# Single changes in a minibinder against YtxJ

The target is the bacillithiol system redox-active protein YtxJ, from Bacteroidota.

Target sequence: MFLRRGKGDRDTTAKKLNGGSGSTNPTPWIPLREVSQIQEIKSQSRKSPVVIFKHSTRCSISAMALNRLEREFDQARMGESPIYFLDLISFREVSNQVAEEFEVMHQSPQVLVIKGEECVYDDSHMGINFADLAQQVS

Starting binder sequence: SYLDRILNPQEKRELLAELRVLLPKSFQELEEMMEEYEEVLEEIEEEGMTEEGRKDKAFAQLEIVFTIGNIIEVLRHMRSVLNQ

All structures and binding effects described here are computed predictions, not measurements.

## M33E

M33, in the binder's first helix, lies against target R58, and this mutant makes it a glutamate. Between the mutant and the starting design, our baseline, the better predicted binder is the baseline.

The mutant has no reliable bound pose to inspect. An acid near R58 sounds attractive, but it may crowd negative charge between the binder's own E29 and E36.

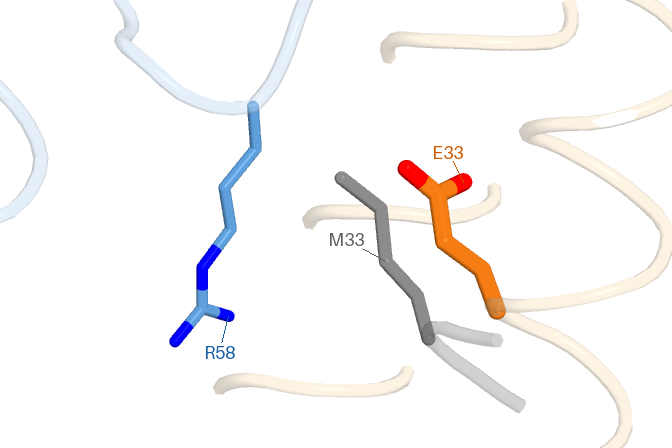
M33E beside target R58, with the old side chain in gray, the new one in orange and the target in blue. Throughout, dashed lines are the polar contacts of just the one model drawn; some don't hold up in repeat predictions, and the text doesn't count them.

## E29D

Binder E29, in the first helix, touches target C59 and S60 and hydrogen-bonds to the backbone and side chain of S60. Shortened to aspartate, it gives a mutant that looks neither better nor worse than the baseline in the prediction.

D29 preserves the hydrogen bonding but loses the packing, and binder K25 leaves S60. The polar contacts are probably what count here. The baseline keeps E29.

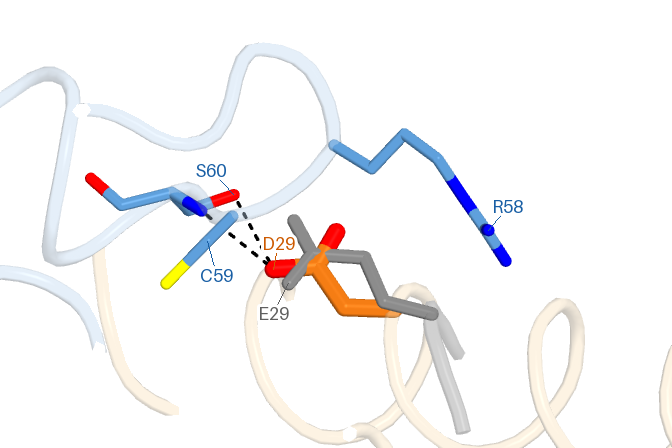
E29D with target R58, C59 and S60.

## E73S

In the second helix, binder E73 rests on target H125. Carrying E73S, the binder is predicted to bind better than the baseline.

S73 still touches H125, and now also meets target M126 and hydrogen-bonds to its backbone. The backbone of binder S1 gains hydrogen bonds to target G127 and D132. A small hydroxyl side chain probably fits this loop more closely than a long acid does. E73S is carried forward.

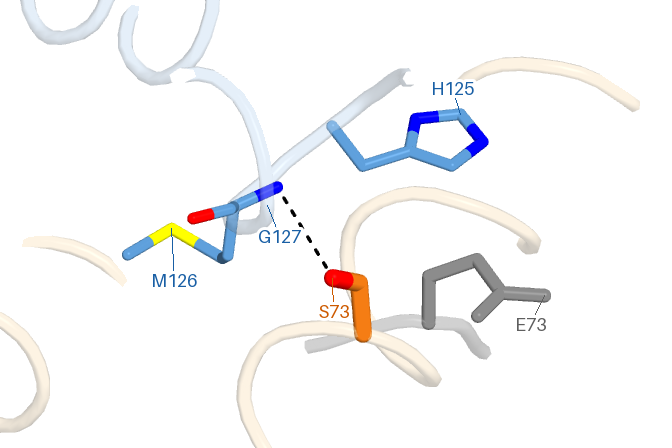
E73S with target H125, M126 and G127.

## M33P

Binder M33 only grazes target R58 in the new baseline. Introducing proline there produces a large loss in predicted binding.

No dependable pose emerges. Proline lacks the backbone NH that a helix needs, and it probably distorts the stretch that presents binder E29 and E36 to the target.

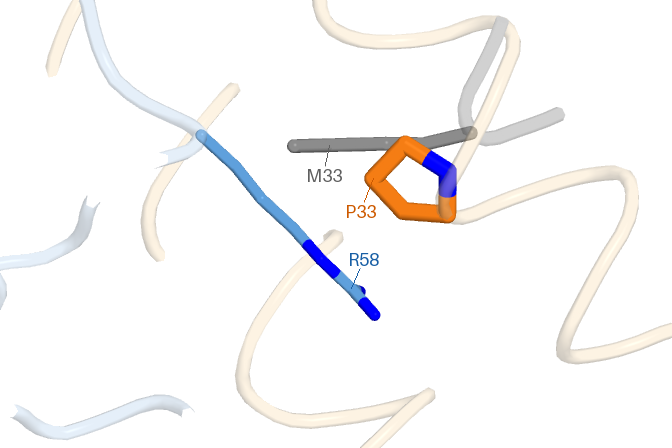
M33P beside target R58.

## M33R

The same methionine, with its marginal contact to target R58, now becomes arginine. The mutant is modelled to engage the target more strongly than the baseline does.

R33 lies against R58 despite their like charges, so the contacts do not fully explain the gain. Arginines can stack, and the nearby binder acids E29 and E36 may offset the charge, which would also fit glutamate's poor showing here. M33R joins the baseline.

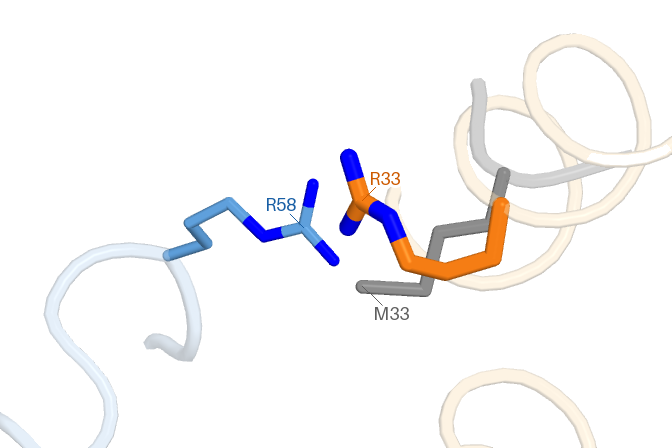
M33R beside target R58.

## F66R

Binder F66, in the second helix, covers target loop residues H106, Q107 and S108. Of the baseline and the F66R mutant, the baseline is the better predicted binder.

R66 touches only S108, while binder N70 loses its hydrogen bond to the S108 backbone and its packing against target H125. The arginine seems to give up contact with the loop without making a polar bond in return.

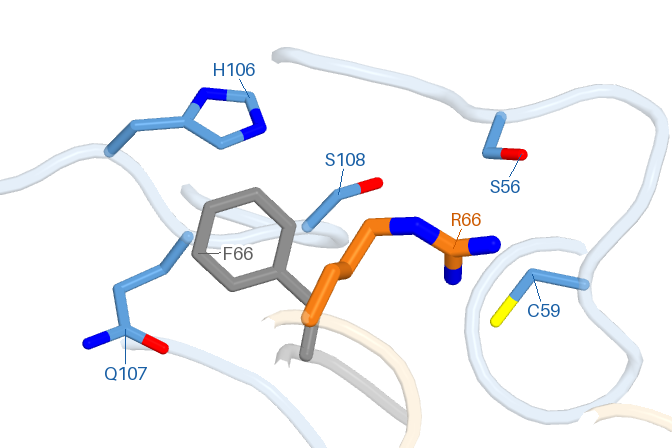
F66R with target S56, C59, H106, Q107 and S108.

## E18L

Binder E18, in the first helix, leans on target M64 and forms a salt bridge with target R68. In the prediction, the E18L mutant looks like a worse binder than the baseline.

Leucine retains the M64 contact but cannot pair with R68, and binder N70 loses its bond to the target S108 backbone. The charge pair is likely worth more than added hydrophobicity here.

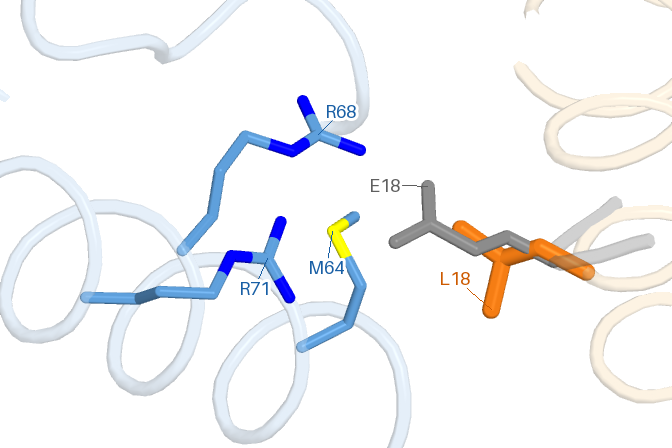
E18L with target M64, R68 and R71.

## F66Q

This change puts glutamine in place of binder F66, the ring lying across target H106, Q107 and S108. With F66Q, the binder is expected to bind far better than the baseline.

Q66 hydrogen-bonds to the backbone of H106 and S108 while staying against Q107 and S108, and binder L62 now reaches H106. An amide can both donate and accept hydrogen bonds, which probably suits exposed loop backbone better than a ring does. Binder N70 loses the same contacts as in F66R, so those losses alone are unlikely to explain the arginine's result. F66Q is carried forward.

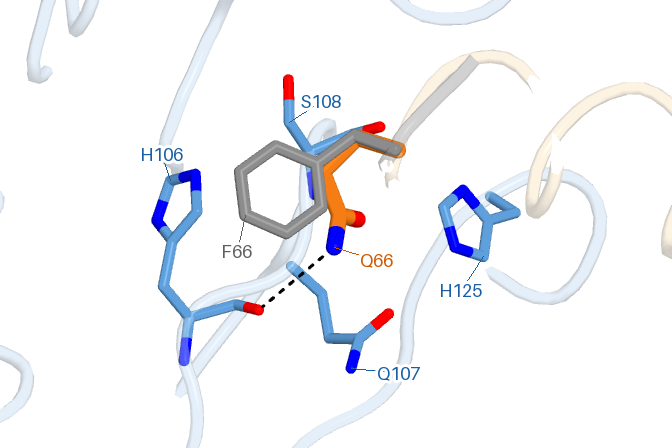
F66Q with target H106, Q107, S108 and H125.

## Q66S

Binder Q66, bonded to the backbone of target H106 and S108, is cut back to serine. Introduced into the baseline, Q66S produces no net change in computed binding.

S66 keeps the S108 bond and touches target Q107, but loses the H106 bond. Binder E63 now hydrogen-bonds to H106, and binder N70 regains its S108 backbone bond and its packing on target H125. These neighbours may compensate for the shorter reach. Q66 stays.

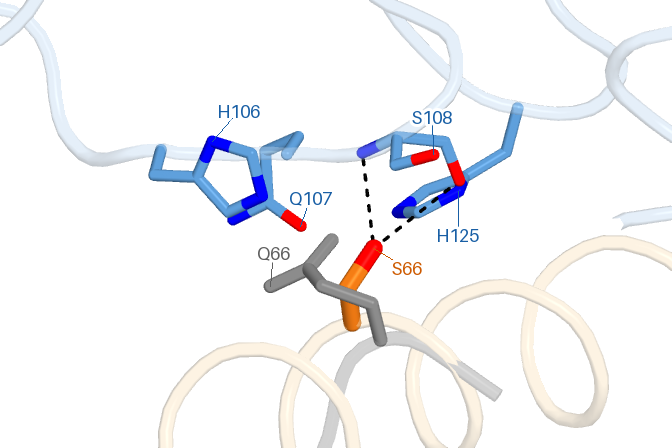
Q66S with target H106, Q107, S108 and H125.

## F59H

Binder F59, in the second helix, sits against target I89 and R92. The F59H mutant is predicted to engage the target less strongly than the baseline does.

H59 touches R92 and hydrogen-bonds to it, but leaves I89, and binder D56 loses its salt bridge to R92. Binder N70 regains packing against target H125. The new contacts apparently cannot repay the lost hydrophobic contact and charge pair.

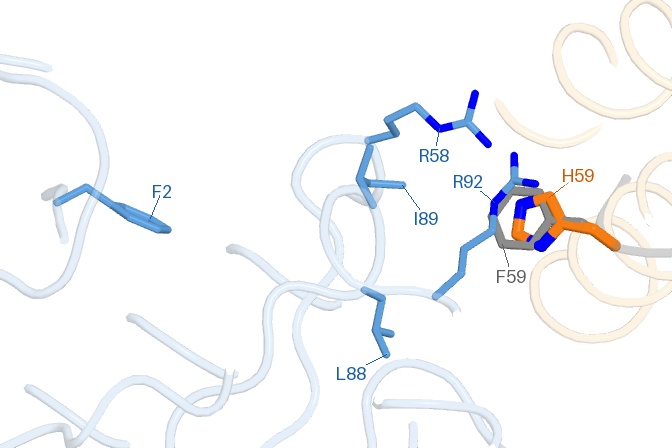
F59H with target residues including L88, I89 and R92.

## E29Y

Binder E29 touches target C59 and hydrogen-bonds to target S60, and here it becomes tyrosine. Of the two designs, the baseline is by far the better predicted binder.

The mutant cannot be placed on the target with confidence. Since aspartate is tolerated, the likely problem is a bulky ring where a compact carboxylate meets S60.

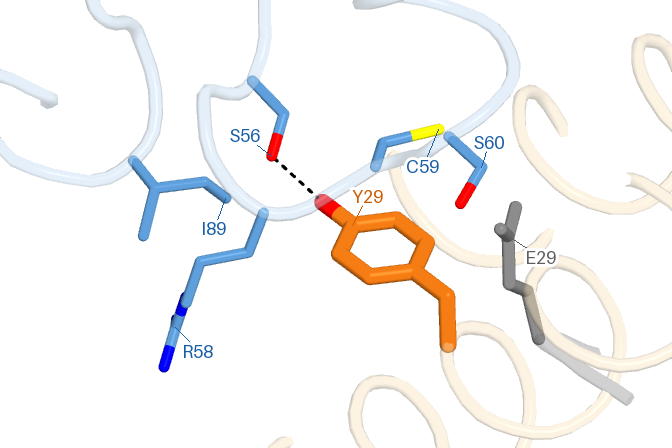
E29Y with target residues including R58, C59 and S60.

## L62Y

Binder L62, in the second helix, contacts target H106. As modelled, the L62Y mutant looks like a weaker binder than the baseline.

Y62 keeps that contact and adds a hydrogen bond to H106, and the backbone of binder S1 gains bonds to target D123 and G127. These contacts do not explain the loss, a reminder that added hydrogen bonds need not improve a design.

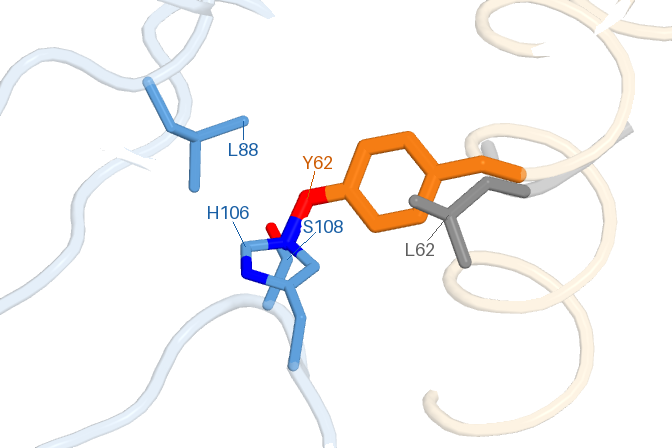
L62Y with target L88, H106 and S108.

## G69E

Binder G69, in the second helix, scarcely reaches target H125. Carrying G69E, the binder is predicted to bind much like the baseline.

E69 settles against H125, as does binder N70, which also recovers its bond to the target S108 backbone. Binder Q66 adds a hydrogen bond to target Q107. The cost of partly burying an acid may cancel these gains, and G69 is retained.

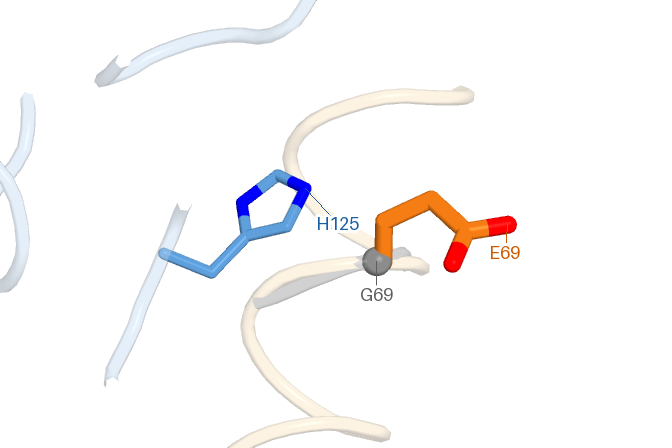
G69E beside target H125.

## E63L

From the second helix, binder E63 forms a salt bridge with target R58. Putting leucine there produces a loss in predicted binding relative to the baseline.

L63 contacts target I89 instead, and binder R33 comes away from R58, although binder S1 gains a backbone bond to target G127. The acid may both hold R58 and make the neighbouring arginines compatible.

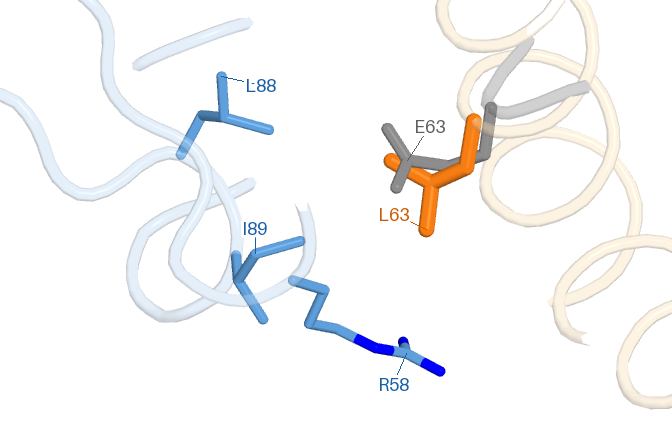
E63L with target R58, L88 and I89.

## E39D

Binder E39, in the first helix, has no consistent contact with the target. The E39D mutant is computed to engage the target about as strongly as the baseline does.

D39 finds no lasting partner either, so side-chain length probably matters little here. The change is not kept.

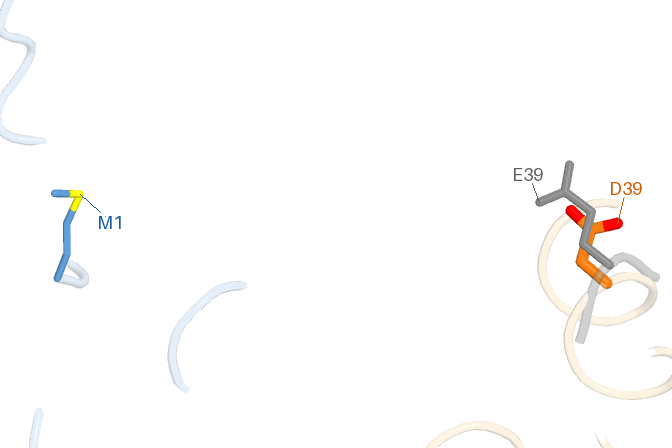
E39D with target M1.

## F59D

Aspartate now replaces binder F59, the ring against target I89 and R92. Between mutant and baseline, the prediction favors the baseline as the better binder.

D59 touches R92 and forms a salt bridge with it. Binder E63 also pairs with R92, while binder D56 lets go, and binder N70 gains packing on target H125. As with histidine, the I89 contact and the D56 bridge disappear together, suggesting that a polar link to R92 is a poor substitute for the arrangement phenylalanine supports.

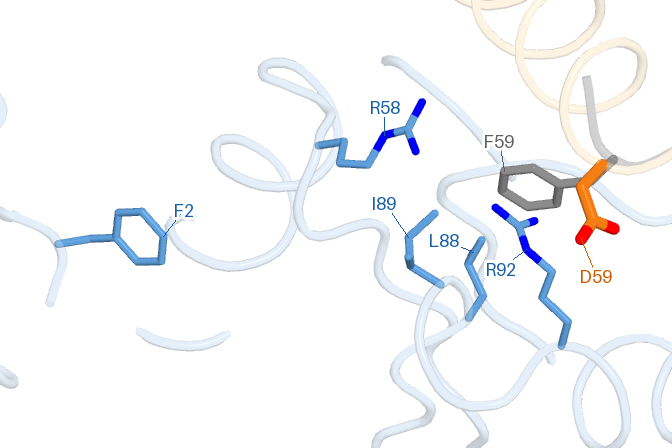
F59D with target residues including R58, I89 and R92.

## E39A

This change removes the charge of binder E39, which has no regular partner on the target. The E39A mutant looks like neither a stronger nor a weaker predicted binder than the baseline.

A39 also makes no persistent contact. Together with E39D, this suggests a position outside the working interface. E39 remains.

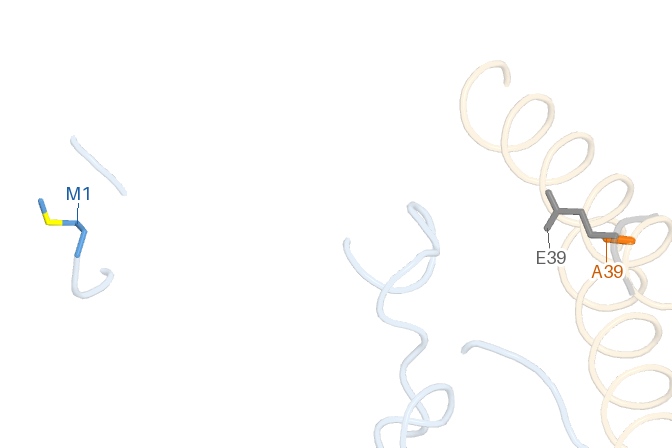
E39A with target M1.

## R33P

Binder R33 lies alongside target R58. With proline in its place, the binder is expected to bind far worse than the baseline.

P33 makes no stable target contact, and binder D56 loses its bridge to target R92. Binder S1 gains a bond to target G127, and binder N70 recovers contacts with target S108 and H125. As with M33P, a disturbed first helix is the likely cause of the loss.

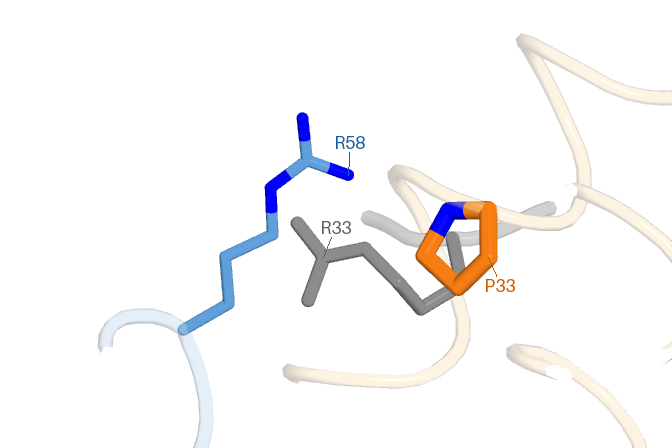
R33P beside target R58.

## The design with M33R, F66Q and E73S

The best design overall carries M33R, F66Q and E73S. It is predicted to bind far better than the starting design, with a confidently modelled interface.

Final binder sequence: SYLDRILNPQEKRELLAELRVLLPKSFQELEERMEEYEEVLEEIEEEGMTEEGRKDKAFAQLEIVQTIGNIISVLRHMRSVLNQ

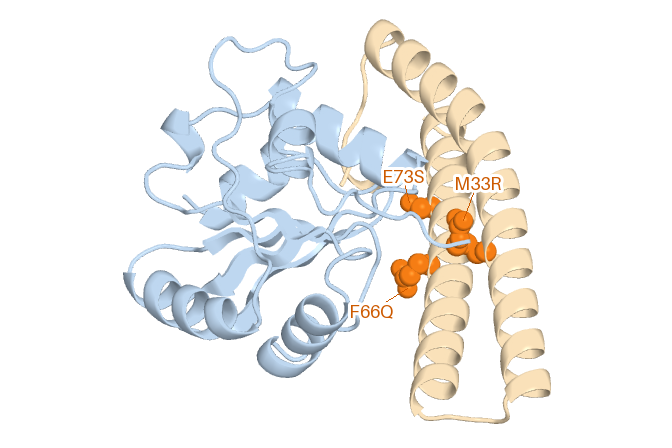
The whole final complex, with the target in pale blue, the binder in pale orange and the changed side chains R33, Q66 and S73 as orange spheres.

## What YtxJ wants from a binder

The predictions favor neutral polar side chains where the binder's second helix meets target loop backbone. Glutamine at binder position 66, facing target H106 to S108, gives the largest gain, and serine does about as well. Serine at position 73 suits the backbone of target M126.

Around target R58 to S60, they favor an acid of either length at binder position 29, arginine at 33 and glutamate at 63. Elsewhere they prefer glutamate at 18 for target R68, phenylalanine at 59 for target I89 and R92, and leucine over tyrosine at 62. Binder L19, L22, V74 and H77 gather around target M126, and binder E36 pairs with target R58, though no mutant tests these positions. Binder position 39 appears tolerant.

The predictions argue most strongly against proline at binder position 33 and tyrosine at 29. They also disfavor glutamate at 33, arginine at 66, histidine or aspartate at 59, and leucine in place of the salt-bridging acids at 18 and 63.